The target was a DUF3168 domain-containing protein from Pseudonocardiaceae.

Target sequence: MRTVSEAAQQIETALKTVDKLRLYQLDDDDIDPPGLVLGPPQLTWDGYGPAPTTATFLVFLVVAVDERALERLWQFVGPVAAALDTVQDAVVQSADPGAYPAGSQNLPCYSLSVEVSL

Starting nanobody, numbered sequentially along the chain: QVQLVESGGGLVQTGGSLRLSCAASGRTGSIYATGWFRQAPGKEREFVSSITRDGSIIFYANSVKGRFTISRDNAKNTVYLQMNSLKAEDTAVYYCAATTKRSEFIMLVSLYDYWGQGTQVTVSS

A model of the two together, with the target as the first chain:
Amino acid sequence: MRTVSEAAQQIETALKTVDKLRLYQLDDDDIDPPGLVLGPPQLTWDGYGPAPTTATFLVFLVVAVDERALERLWQFVGPVAAALDTVQDAVVQSADPGAYPAGSQNLPCYSLSVEVSL
Amino acid sequence: QVQLVESGGGLVQTGGSLRLSCAASGRTGSIYATGWFRQAPGKEREFVSSITRDGSIIFYANSVKGRFTISRDNAKNTVYLQMNSLKAEDTAVYYCAATTKRSEFIMLVSLYDYWGQGTQVTVSS
Repeated sequence: MRTVSEAAQQIETALKTVDKLRLYQLDDDDIDPPGLVLGPPQLTWDGYGPAPTTATFLVFLVVAVDERALERLWQFVGPVAAALDTVQDAVVQSADPGAYPAGSQNLPCYSLSVEVSL
Repeated sequence: QVQLVESGGGLVQTGGSLRLSCAASGRTGSIYATGWFRQAPGKEREFVSSITRDGSIIFYANSVKGRFTISRDNAKNTVYLQMNSLKAEDTAVYYCAATTKRSEFIMLVSLYDYWGQGTQVTVSS
């Protein structure tokens, strides 16, 4: 049994092990790609009691805008998923293509959905 | 079915500004995204900037970020590229392009099926 905060910390710790990718928070203004951004989780209650039973985090893998963006995304998505797989009772559900808002522009990204049993 | 005409190119001194326009005609309602690309002599065509029809996704090449601004006027079916702090390296033929395909990655040249004829931008010292 763990809290949402403890799960988030474990996710952050795992993401910080990924070589060449700096971890940012959602409210960070200056992202220097390539990098990772951890979003707040969706929380789910599957049982009795006030505590949530599942947290689904979004992890954004962002890369620079250029012709090789997809190549770089595909280079990093495996290592990121592998790092997330080390978190107890965490399952990477998907990685979806996207455009991450970064100030006056977007950055090409994959959004990884990570379901954690709390 | 979509026709694109660029305008606004010309000769400008280093540090100067130009605004390019890309006027679309034909089946303009089918356009998902519009992009600007450029090609200098002896170089491959390169991405400059792109924007979706609804403005929800905007990309800038790193070399122009902070100096160029893409915008759109849907009533006029026109996309603009405001180019400030121009450098000699910005000298190129600038092409407007459009796609009807939905994609998150509107910086990729292969997405674009409709192209204008280009407008010359020359930056001199």

All structures and binding outcomes described here were computed predictions, not measurements.

The first candidate, carrying E104Q and F105W, was predicted to perform far worse than the starting design. In the binder's CDR3, Glu104 had rested against target Pro97 and Gly98, and Phe105 against target Leu70, Leu73, Pro97 and Pro108. The variant yielded no reliable complex, so the lost charge and the larger ring could not be judged separately.

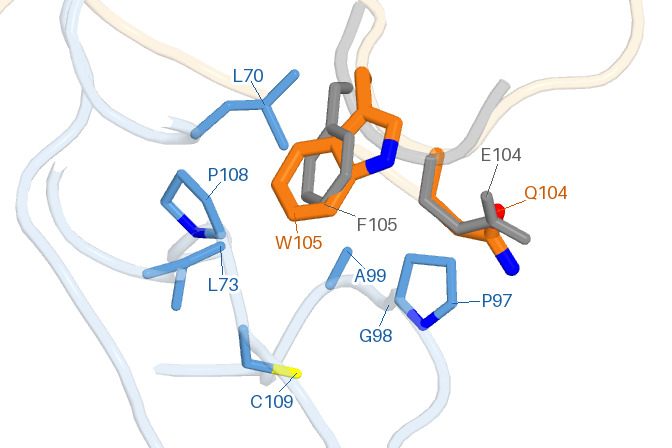
E104Q and F105W near target Leu70, Leu73, Pro97 and Gly98, with old side chains gray, new ones orange and target residues blue. Here and below, any dashes link polar atoms that lie close in one sampled model; the text counts only contacts that most of the models share.

Together, F59Q and F105K severely compromised predicted affinity. Binder Phe59, in CDR2, had contacted target Val65, Asn106, Leu107 and Pro108. No dependable binding arrangement emerged, plausibly because an amide and a charged amine were poor substitutes for two rings on largely nonpolar surfaces.

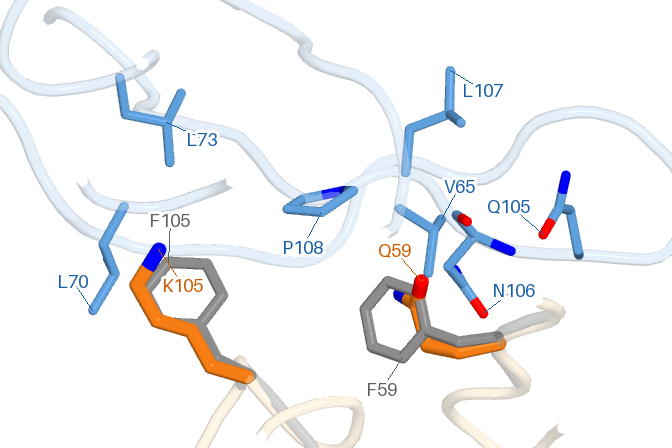
F59Q and F105K overlaid on the earlier pose, near target Val65, Leu70, Leu73 and Pro108.

Predicted affinity following S56V and F59D turned out much lower. Binder Ser56 had only grazed target Asn106, so the likelier cause was the carboxylate at position 59, which would be costly to bury beside target Val65 and Pro108. The binder could not be placed with confidence.

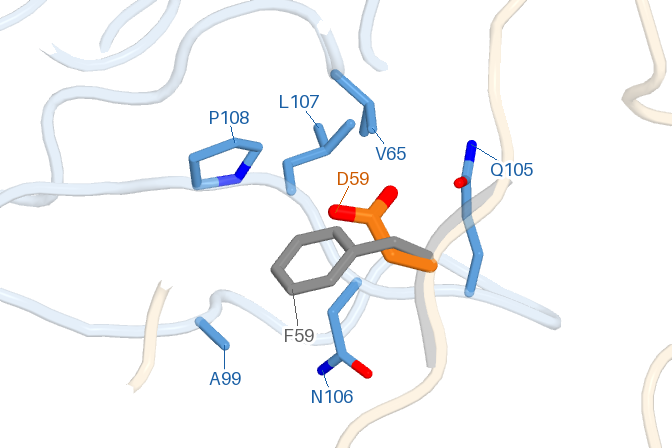
F59D overlaid on the earlier pose, near target Val65, Asn106, Leu107 and Pro108.

Computationally, the binder carrying I58T and L108D bound very unfavorably compared with the working design, still the starting sequence. Binder Ile58 had leaned on target Gln105 and hydrogen-bonded through its backbone to Asn106, while binder Leu108 had covered target Leu70. Both replacements reduced nonpolar surface, and either could explain why the complex became uncertain.

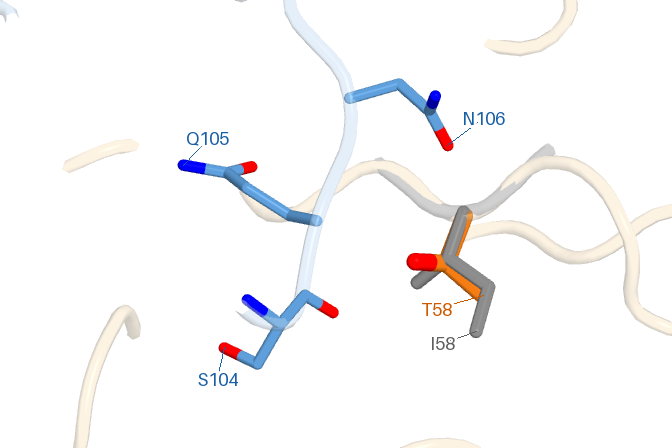
I58T overlaid on the earlier pose, near target Ser104, Gln105 and Asn106.

The F59L variant was predicted to perform far worse than the working design. Leucine kept the contacts with target Val65 and Asn106 but lost Leu107 and Pro108, although binder Met107 gained one with target Ala69. Hydrophobicity alone was apparently insufficient, and reach toward Pro108 may have mattered.

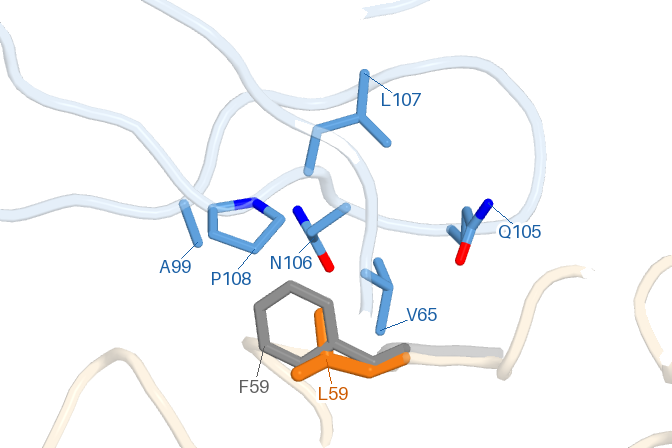
F59L near target Val65, Asn106, Leu107 and Pro108.

The F59V replacement sharply reduced predicted affinity, and no trustworthy complex was obtained. Valine is shorter still and branches next to the backbone, so it probably could not span the target surface from Val65 to Pro108 as phenylalanine had.

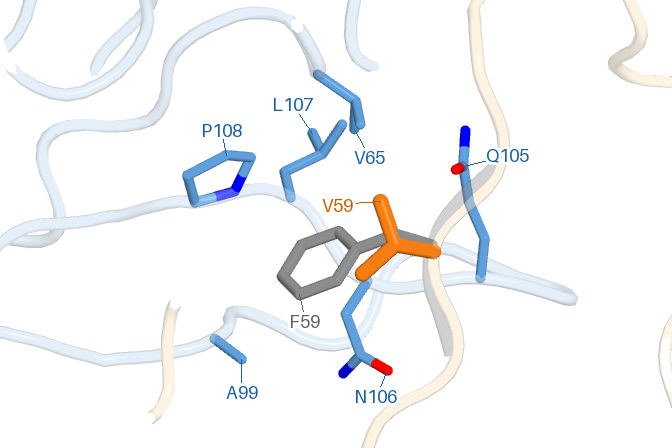
F59V overlaid on the earlier pose, near target Val65, Asn106 and Pro108.

Predicted affinity following K101E and S110Y turned out higher, and this candidate became the working design. Neither CDR3 position touched the target consistently, before or after, so the contacts did not explain the gain.

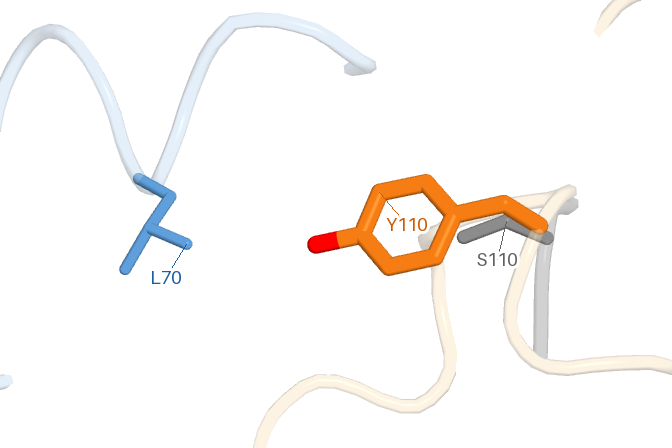
S110Y shown with target Leu70.

Computationally, the binder carrying F59M bound favorably compared with the new working design, and the replacement was kept. Methionine retained target Val65, Asn106 and Pro108 while giving up Leu107, and binder Leu108 lost a contact with target Glu67. The long, flexible side chain may have fitted the surface more comfortably than a rigid ring while still reaching Pro108, which leucine had missed.

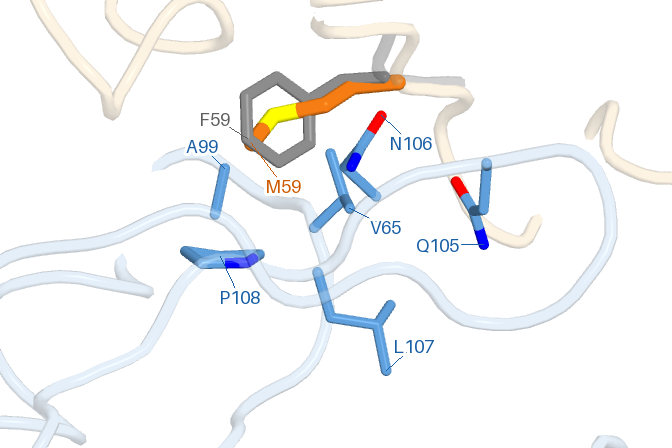
F59M near target Val65, Asn106, Leu107 and Pro108.

The variant with F105N and L108S was predicted to perform far worse than the working design, with no well-defined complex. By then binder Leu108 only brushed target Glu67, whereas Phe105 still covered target Leu70, Leu73, Pro97 and Pro108. Exchanging that ring for a small amide was therefore the more probable cause.

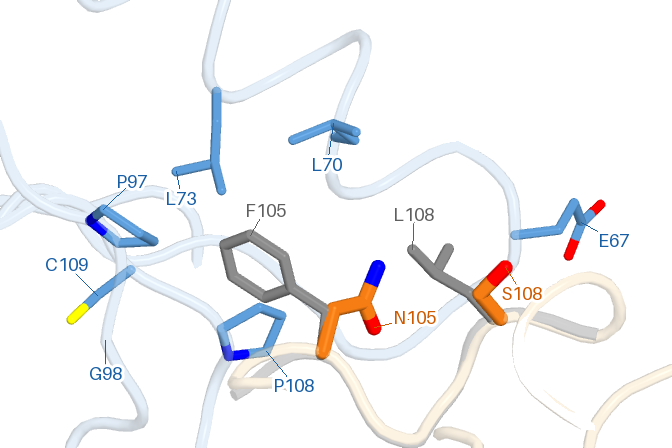
F105N and L108S overlaid on the earlier pose, near target Glu67, Leu70, Leu73 and Pro108.

The pair S56M and M59S greatly weakened predicted affinity and left the binder's placement unresolved. Binder Ser56 had scarcely met the target, but Met59 had bridged target Val65, Asn106 and Pro108. Serine was presumably too short and polar to do the same.

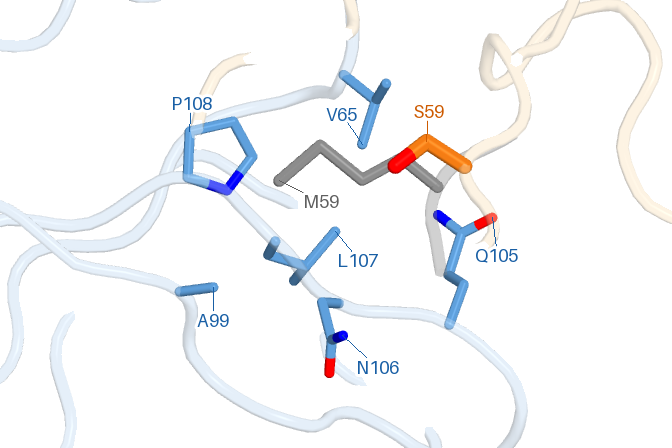
M59S near target Val65, Asn106 and Pro108.

Predicted affinity following S56P and I57V turned out lower. Proline skimmed target Asn106 as serine had, and valine kept isoleucine's contacts with target Ala99 and Asn106, but binder Met59 lost its contact with Asn106. A stiffer backbone or the smaller side chain may have shifted CDR2.

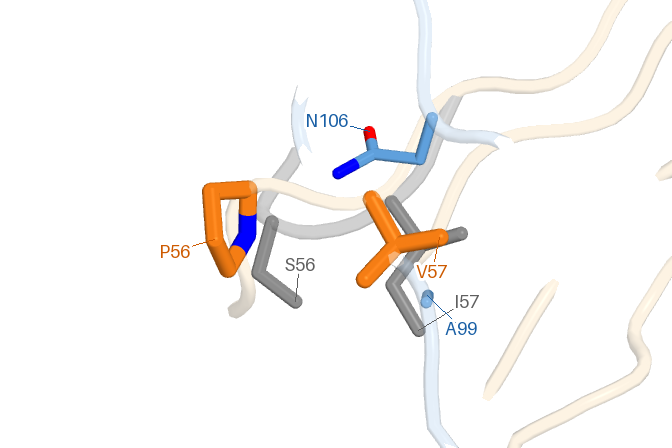
S56P and I57V near target Ala99 and Asn106.

Computationally, the binder carrying I57L and F105L bound much less favorably than the working design. Binder Leu57 preserved the contacts with target Ala99 and Asn106. Binder Leu105 still met target Pro97 and Pro108 but no longer reached the helical residues Leu70 and Leu73. That loss probably outweighed a new backbone hydrogen bond between binder Asn62 and target Val65.

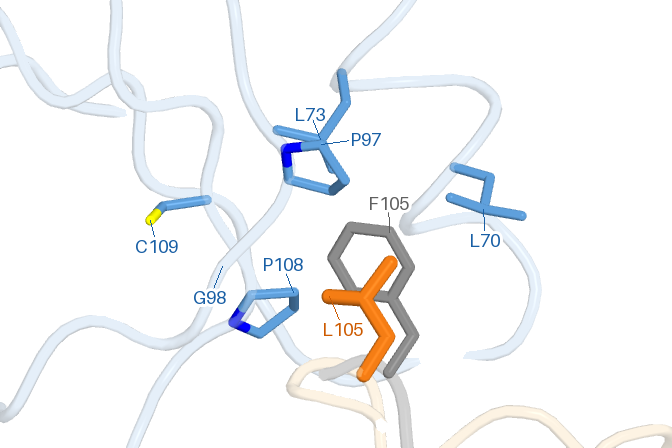
F105L near target Leu70, Leu73, Pro97 and Pro108.

The variant with S56R and F105I was predicted to perform far worse than the working design. Binder Arg56, like serine, made only glancing contact with target Asn106. Binder Ile105 kept the two target prolines and lost Leu70 and Leu73, again suggesting that these aliphatic side chains were too small to join the target's strands to its helix.

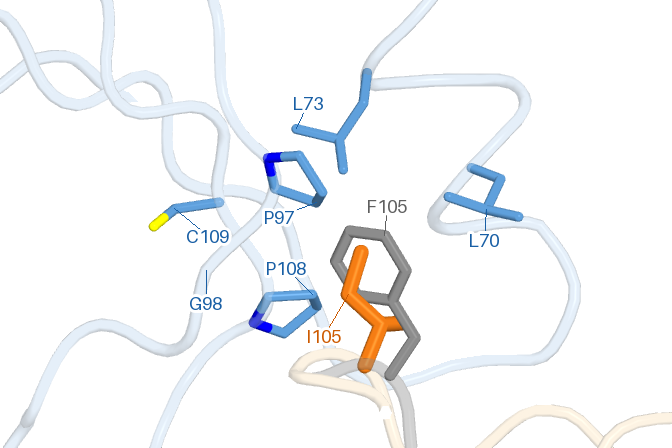
F105I near target Leu70, Leu73, Pro97 and Pro108.

Together, F105W and M107F boosted predicted affinity, and both entered the working design. Tryptophan kept all of phenylalanine's partners, added target Tyr110, and hydrogen-bonded to the target backbone at Gly98 and Cys109. Its indole offers a broader face and an NH donor that phenylalanine lacks. Binder Phe107 kept methionine's contacts with target Val65 and Pro108 and added Ala69. Elsewhere, binder Met59 traded target Val65 for Ala99, and binder Asn62 formed a backbone hydrogen bond with Val65.

Neither replacement could be credited alone. F105W had also appeared in the first candidate, so its effect may have depended on keeping Glu104 or on the other changes now present.

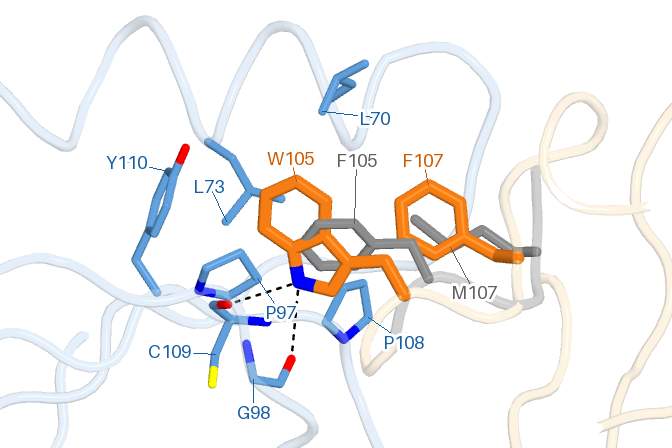
F105W and M107F near target Leu70, Leu73, Gly98, Pro108, Cys109 and Tyr110.

Predicted affinity following M59T and E104F turned out much lower, and no convincing complex formed. Threonine probably lacked methionine's reach across target Ala99, Asn106 and Pro108, and a bulky ring may have fitted poorly where binder Glu104 had met target Pro97 and Gly98.

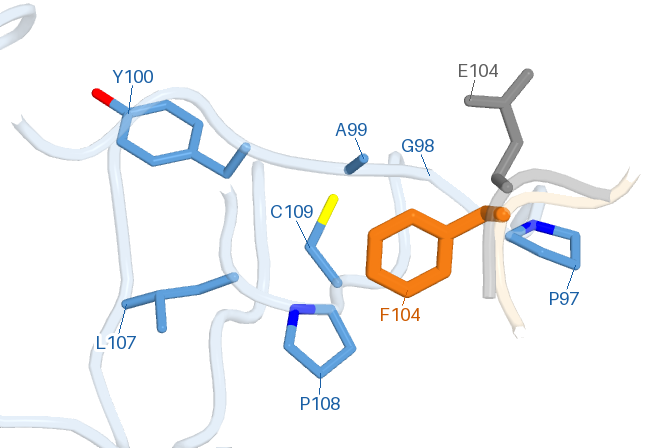
E104F overlaid on the earlier pose, near target Pro97, Gly98 and Ala99.

Computationally, the binder carrying I57D bound unfavorably compared with the working design. Aspartate stayed against target Asn106 and gained a hydrogen bond to it, but lost isoleucine's contact with target Ala99. Neighboring binder Ile58 also lost one of its backbone hydrogen bonds to Asn106. The new polar interaction apparently did not repay those losses.

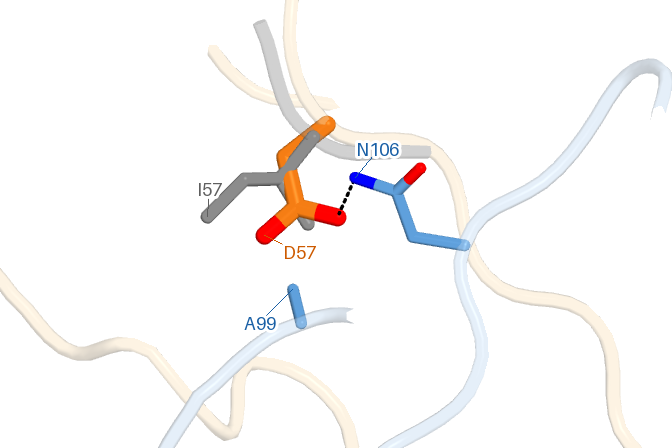
I57D near target Ala99 and Asn106.

The best design overall combined F59M, K101E, F105W, M107F and S110Y. It was predicted to bind far better than the starting nanobody, with a confidently modeled interface.

Final sequence: QVQLVESGGGLVQTGGSLRLSCAASGRTGSIYATGWFRQAPGKEREFVSSITRDGSIIMYANSVKGRFTISRDNAKNTVYLQMNSLKAEDTAVYYCAATTERSEWIFLVYLYDYWGQGTQVTVSS

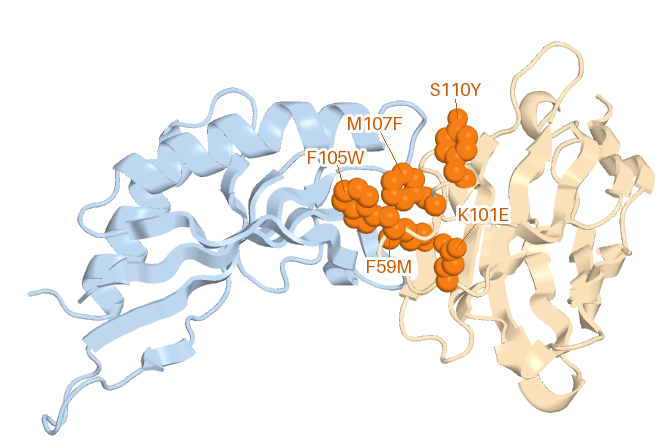
The final complex, with the target pale blue, the binder pale orange and side chains that differ from the start as orange spheres.

For this target, the predictions favored a large aromatic residue at binder position 105, spanning target Leu70, Leu73, Pro97 and Pro108. The best design paired tryptophan there with Phe107, which covered target Val65, Ala69 and Pro108. At binder position 59 they favored a nonpolar side chain able to reach target Pro108, with methionine ahead of phenylalanine.

Around these anchors, the favored binder kept Ile57 against target Ala99 and Asn106, and Glu104 against target Pro97 and Gly98, although Glu104 was never replaced alone. Binder Ile58, Tyr60 and Asn62 supplied backbone hydrogen bonds to target Asn106, Gln105 and Val65, respectively, and framework Phe47 also rested on Val65. Binder Glu101 and Tyr110 helped as a pair without steady contact.

The predictions argued against short, branched or polar side chains at position 59, aspartate at 57, and nonaromatic residues at 105, though the last were always tested alongside another replacement.